A protein surface that mixes oily side chains, charges and the backbone of a β-strand poses a chemical problem: a binder must bury the nonpolar parts while replacing the hydrogen bonds that the polar parts made with water. The target here was an RNI-like protein from Omphalotaceae, possibly a single domain of it. All structures and binding effects were computed, coming from a model's judgment of each interface and not from measurement.

Target sequence: MTLVIRPSLCARLNTFIAGESDTGSGVYVSEKAFIEFIRLCPEMRLLSLDSHTNLGKDALLAIAESCPKLEALRITGHDRSHGKVDDKALAALATACETNAGLVKNLRDFNLTDQTVGGNERAIKKLQKARKSLIIRNGETKGDHVWEWGMDEGPDVVWVKGKMEFFTPETYAYY

Starting minibinder, 66 residues: RESTTTSKEINLSGLKNSKSLSFDRVLVVAFDVVSALDDDDDDDETFSLRVGFNPDSATLRIRIRR

Structure prediction before any mutation:
Amino acid sequence: MTLVIRPSLCARLNTFIAGESDTGSGVYVSEKAFIEFIRLCPEMRLLSLDSHTNLGKDALLAIAESCPKLEALRITGHDRSHGKVDDKALAALATACETNAGLVKNLRDFNLTDQTVGGNERAIKKLQKARKSLIIRNGETKGDHVWEWGMDEGPDVVWVKGKMEFFTPETYAYY
Amino acid sequence: RESTTTSKEINLSGLKNSKSLSFDRVLVVAFDVVSALDDDDDDDETFSLRVGFNPDSATLRIRIRR
Repeated sequence: MTLVIRPSLCARLNTFIAGESDTGSGVYVSEKAFIEFIRLCPEMRLLSLDSHTNLGKDALLAIAESCPKLEALRITGHDRSHGKVDDKALAALATACETNAGLVKNLRDFNLTDQTVGGNERAIKKLQKARKSLIIRNGETKGDHVWEWGMDEGPDVVWVKGKMEFFTPETYAYY
Repeated sequence: RESTTTSKEINLSGLKNSKSLSFDRVLVVAFDVVSALDDDDDDDETFSLRVGFNPDSATLRIRIRR
């Protein structure tokens, strides 16, 4: 069954928020269908995809190639299940960025909550070397996802200029 | 300039018994709502779209900001 897409509406979309980490509604989105959609979205500035665990390297590259105005990207896992945005996917994006200085040149914030717990360090550093202003958030969801726009929780770990920053004392108080 | 926010909640009970609720069905429903809000303005104004599906209540939540 061919995806029914409205190209004229996709061309006007600057912000797309989908999925919910508490319900896992993103797990039903196929990578192929998402790529077909995102290739029609040249005006995208903010893309937030909770529980979209089927999206990996091909989707990440498609986002970068299709969304030249992208400023913020969030792709999360679900219920501590890591998605497919792994070290190889990040390395592929980093290599693409090294080859094309204009690729995602406006991207400032990349949130990878629940994708990898501590496993993407080398690829994160490679990507940040290629995009020095990019802040990367990598961690594990500790609370419920909220519906409201702009209510994204920061992960436990934030990467700035290739260096890890730890969370506040609140994390230690849990212990 | 003022923005317009429209929120809709749509019951999809006919679809909740199916494992086939797919991305393209969500997009069709969401874009039908967006299309119904288009008026004679005709400018190339961009918009924001948020979609969420709650499988327990079989409801699709849509928020559009223009």

In the starting model, the binder's helix lay against target L9, F16 and F37, its second strand paired with the target backbone from R12 to I17, and an acidic loop between the two reached target R12. Each variant was built from and compared with the best design so far, called the reference. All mutations were in the binder.

The first variant combined F23V, F31W and T46Y. F23 had nestled among target F16, V29, A33, F34 and F37; F31 had rested on target R6, L9 and C10; and T46 had touched target R12, N14 and E43, hydrogen bonding to N14. Against the reference, this variant was predicted to lose on binding. V23 kept only V29 and A33, W31 traded R6 for F37, and Y46 moved its hydrogen bond to E43. Binder D32 also lost its salt bridge to target R6. Thinner nonpolar contact may have hurt, but no single mutation could be blamed.

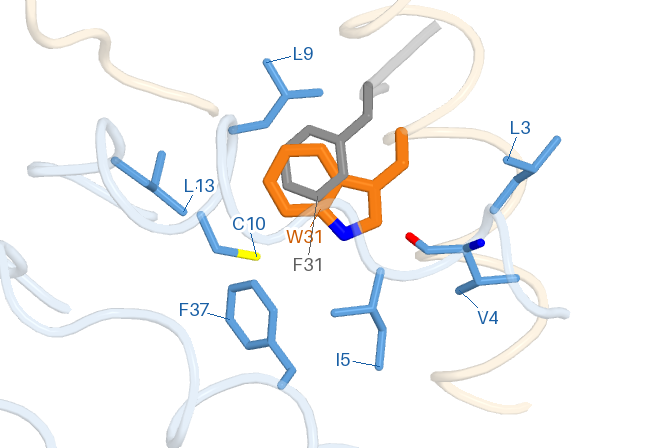
F31W near target L9, C10 and F37, with the old side chain gray, the new one orange and target residues blue. These views use one predicted model apiece and draw its polar contacts as dashes; the text goes by what most predictions agree on, which may be fewer bonds.

R61P changed a residue in the binder's third strand that had no steady target contact. With this mutation, engagement was expected to be severely impaired. The model could not place the binder reliably. Proline lacks an amide hydrogen and restricts the backbone, so it probably disrupted the binder's own sheet.

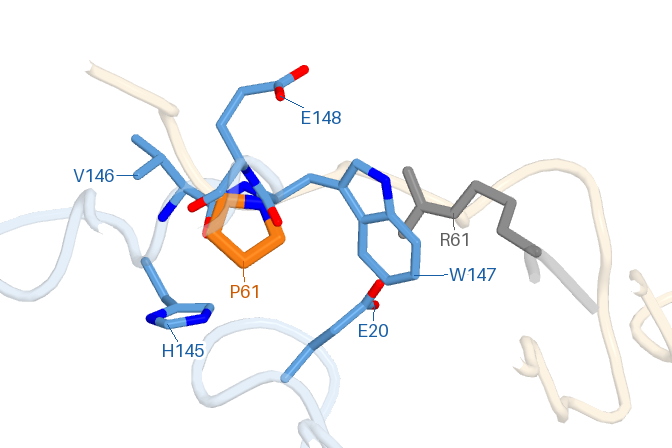
R61P overlaid on the reference pose, near target E20 and W147.

L49N replaced a second-strand leucine that lay against target F16 and made backbone hydrogen bonds to T15 and I17. The computational call was much worse, and no dependable complex emerged. Asparagine is close to leucine in size, but burying its polar amide beside a phenyl ring was probably costly.

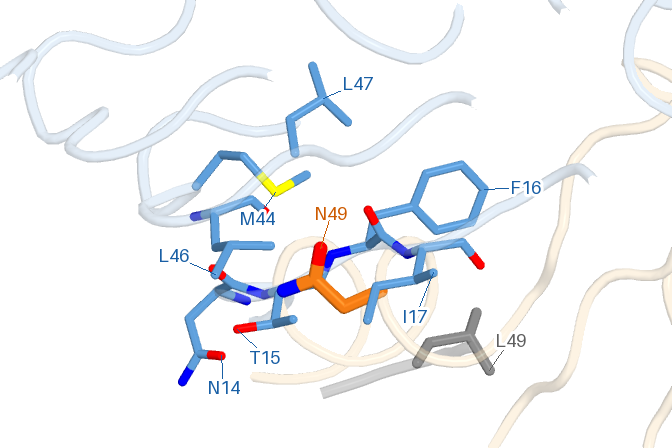
L49N overlaid on the reference pose, near target T15, F16 and I17.

L49V put a smaller, β-branched side chain at the same position beside target F16. It was expected to lower affinity. Valine kept the backbone bonds and touched target L13 and F16. Nearby, binder V51 gained a backbone bond to target G19 but lost contact with F16 and A18, while T46 left target E43. Nonpolar character apparently preserved the pose, with leucine's longer reach giving the better fit.

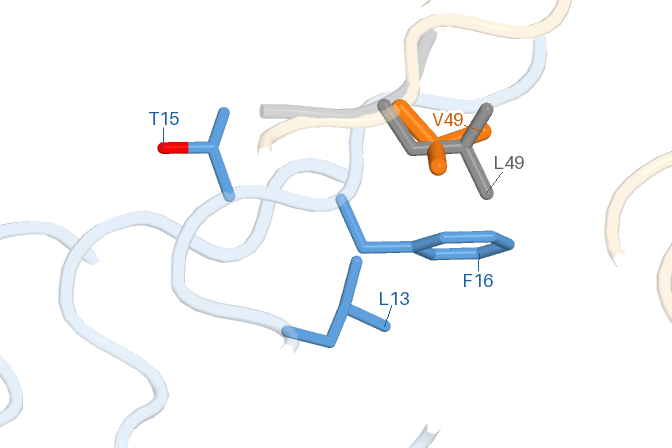
L49V with target L13, T15 and F16.

L21Q and L27A came together. Loop residue L21 had only grazed target Y28, while helix residue L27 had pressed against target F16 and F37. Following these mutations, the binder was predicted to bind far more weakly, and its position became uncertain. Alanine plausibly left a cavity beside the target's rings, though L21Q may also have contributed.

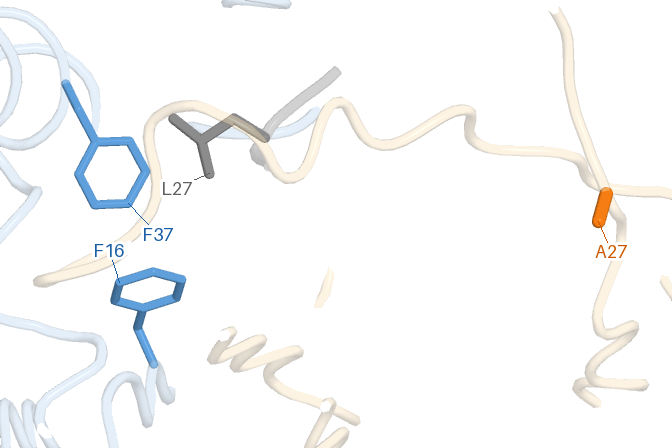
L27A overlaid on the reference pose, beside target F16 and F37.

The next variant carried E45V, R50M and F53V. The backbone of E45 had hydrogen bonded to target R12, R50 had leaned on target I17, and F53 had brushed target E20, T23 and S25. With these in place, modelled binding was far weaker than for the reference. There was no trustworthy pose to inspect, and the three effects could not be separated.

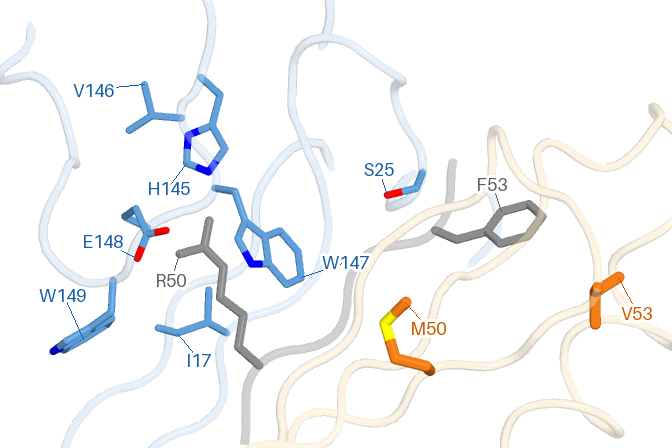
R50M and F53V overlaid on the reference pose, near target I17, S25 and W147.

F53Q changed only that lightly contacting phenylalanine. It was predicted to lose heavily to the reference, again without a settled pose. Such faint target contacts did not explain the drop; the ring may have supported the binder's own fold.

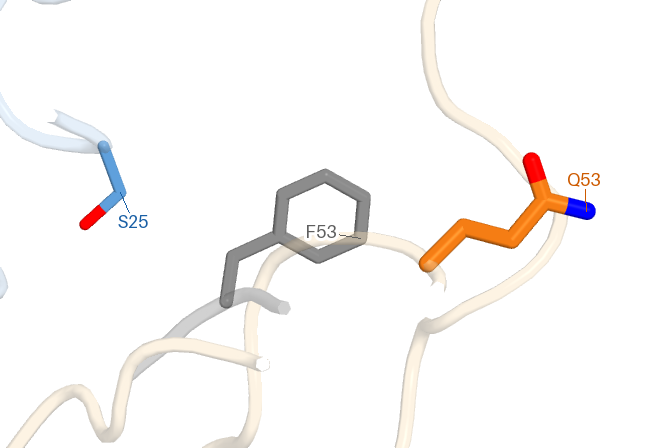
F53Q overlaid on the reference pose, near target S25.

F47N, L49Y and R61L followed. F47 had covered target L9, R12 and L13 and made backbone bonds to R12 and N14, L49 had sat against target F16, and R61 had lacked a steady partner. Engagement was expected to be greatly impaired, and the model found no convincing arrangement. A polar residue at 47 or a bulky one at 49 could have upset the strand pairing, but neither was isolated here.

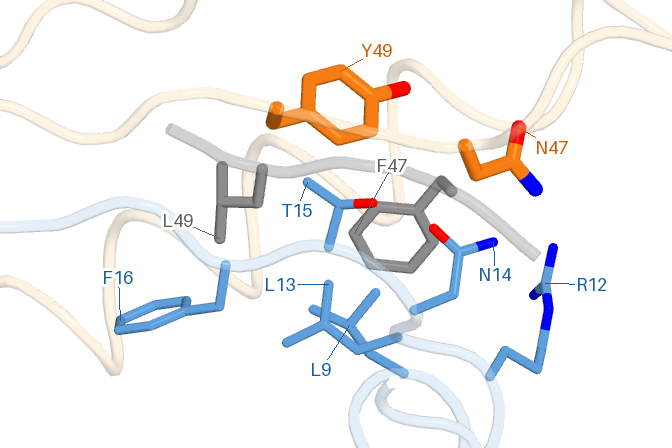
F47N and L49Y with target L9, R12, L13 and F16.

D43A removed a charge from the acidic loop, at a position with no lasting target contact. The computational call was better, and this variant became the reference. The backbone of A43 now hydrogen bonded to target R12, although binder V34 lost touch with target L9. Less repulsion among the crowded aspartates may have helped the loop settle.

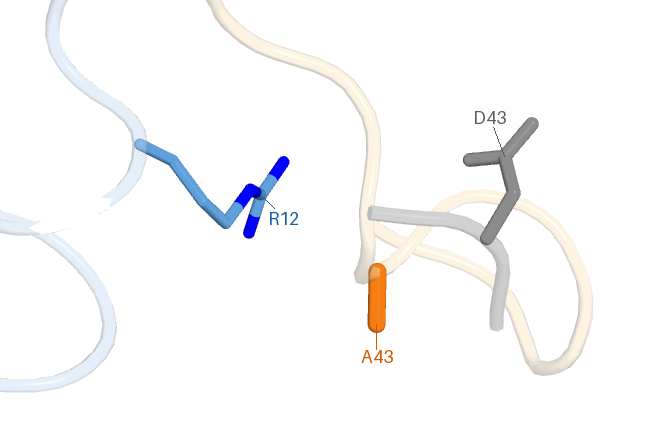
D43A near target R12, with the old binder overlaid on the new pose.

D42Q, A43D and R50V were then combined. D42 had skimmed target R12, the A43 backbone had bonded to it, and R50 had touched target I17. The set was expected to reduce affinity. Both Q42 and D43 made backbone bonds to R12, so that bond did not require alanine. V50 kept I17 and binder V34 regained target L9, but V51 lost target F16 and A18. That loss, or the restored charge at 43, might have been responsible.

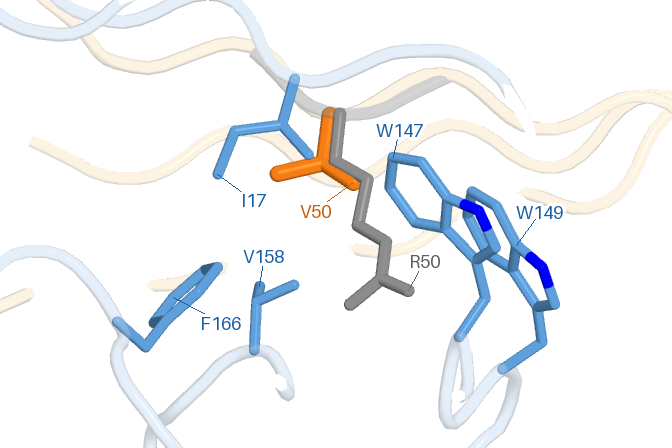
R50V near target I17, W147 and W149, with the old binder overlaid on the new pose.

F23I swapped the ring lying among target F16, V29, A33, F34 and F37 for a branched aliphatic chain. The binder was predicted to bind about as strongly as before, and the reference stayed. Isoleucine still reached F16, A33 and F37. Valine had missed both of those rings in the first variant, so reaching them may have mattered more than being aromatic.

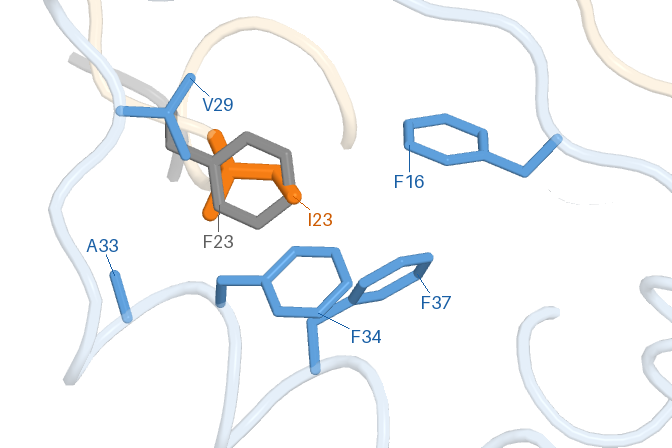
F23I with target F16, V29, A33, F34 and F37.

L27F enlarged the leucine that met target F16 and F37. With it in place, computed binding was weaker than for the reference. The new ring touched target L3, F16 and V29 but not F37. Binder F23 lost target F16, A33 and F34, despite new contacts from F23 to Y28 and F31 to F37. The extra bulk seemed to displace its neighbor.

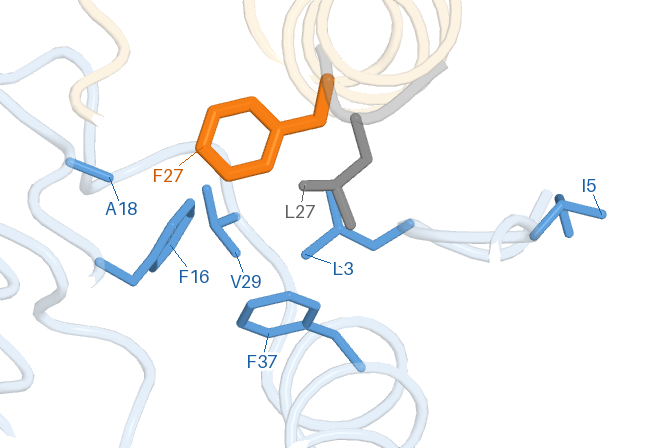
L27F with target L3, F16, V29 and F37.

F47H altered the ring that covered target L9, R12 and L13. Against the reference, it was predicted to lose badly, and no reliable pose was found. Histidine is aromatic but smaller and more polar, so, like the earlier asparagine, it probably suited the two target leucines poorly.

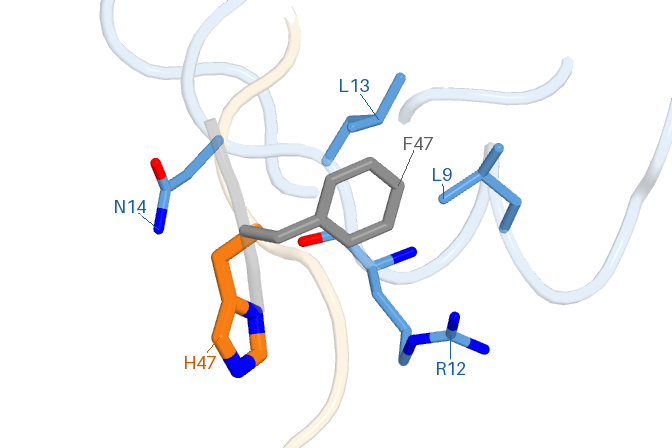
F47H with target L9, R12, L13 and N14.

V28E and R50E introduced two glutamates where V28 had touched target L3 and R50 had lain along target I17. Engagement was expected to be enhanced, and both were carried into a new reference. E28 had no steady contact, E50 still met I17, and binder F23 gained a backbone hydrogen bond to target Y28. That bond may have helped, but the contacts did not show which mutation mattered.

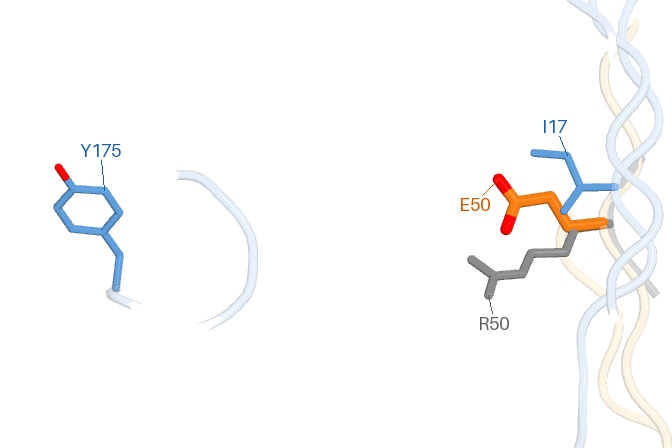
R50E with target I17 and Y175.

D24E, E45R and F53Y came next. D24 had touched target L3, the E45 backbone had bonded to target R12, and F53 now lightly brushed target G26 and V27. The computational call was better, making this the reference. R45 kept the backbone bond, binder D42 gained one to R12, and Y53 grazed target T23 and S25. E24 sat near the like-charged target E36, hardly an obvious benefit. Arginine may have steadied the acidic loop while tyrosine preserved a needed ring, though neither was tested alone.

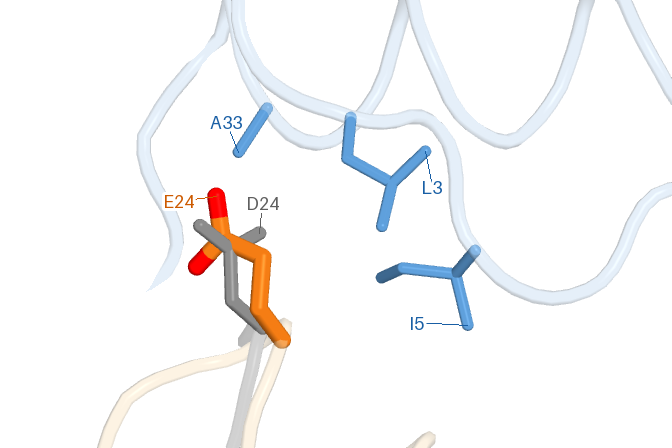
D24E with target L3, I5 and A33.

E9D and D44G changed a first-strand residue with no steady target contact and a loop residue at the fringe of target R12. They were expected to leave affinity intact and were not kept. Neither new residue held a lasting contact, consistent with peripheral roles.

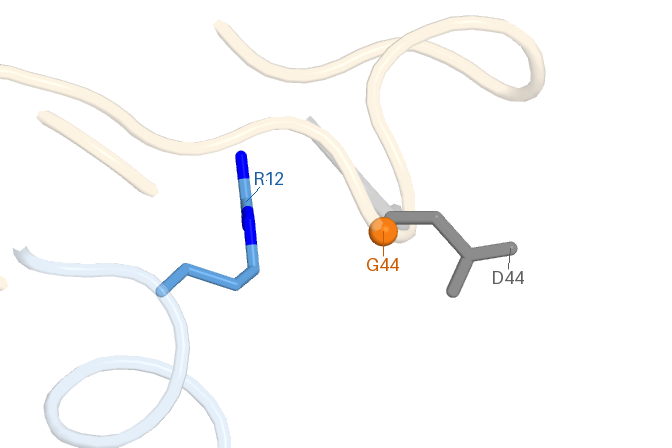
D44G near target R12.

S20V was paired with D44G in another variant; S20 had no steady partner, and D44 only skimmed target R12. The binder was predicted to bind about as strongly as before, so the reference stood. V20 stayed clear of the target and G44 just brushed R12, suggesting that little depended on either side chain.

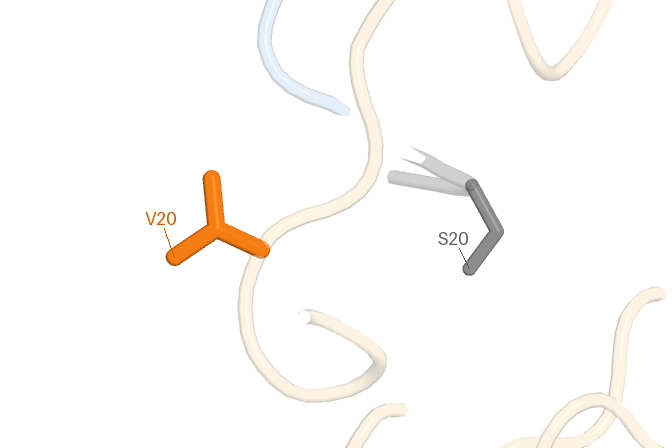
S20V with the old binder overlaid on the new pose and no target residue close enough to draw.

The best design overall carried D24E, V28E, D43A, E45R, R50E and F53Y. Its predicted binding was far better than that of the start, and its interface was modelled with confidence, including a salt bridge from binder R61 to target E20.

Final sequence: RESTTTSKEINLSGLKNSKSLSFERVLEVAFDVVSALDDDDDADRTFSLEVGYNPDSATLRIRIRR

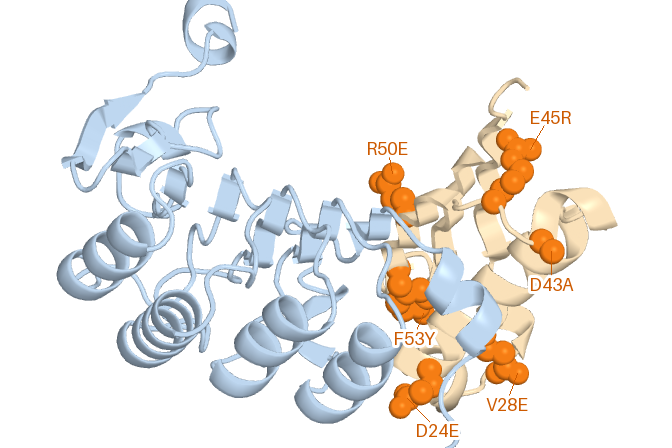
The final complex, with the target pale blue, the binder pale orange and side chains that differ from the start as orange spheres.

For this target, the predictions favored well-fitted nonpolar side chains at the center: phenylalanine or isoleucine at binder position 23 and leucine at 27 against target F16 and F37, phenylalanine at 47 over target L9 and L13, and leucine at 49 beside target F16. The best design also retained F31 against target L9 and C10, backbone pairing through binder residues 47, 49 and 51, and an aromatic ring at 53.

At the rim, binder D32 and D38 formed salt bridges with target R6 and R12, and the loop backbone offered R12 further hydrogen bonds. The favored loop was less acidic than the original, with alanine at 43. The predictions argued against polar residues at 47 or 49, a shorter chain at 49, extra bulk at 27, loss of the ring at 53 and proline at 61.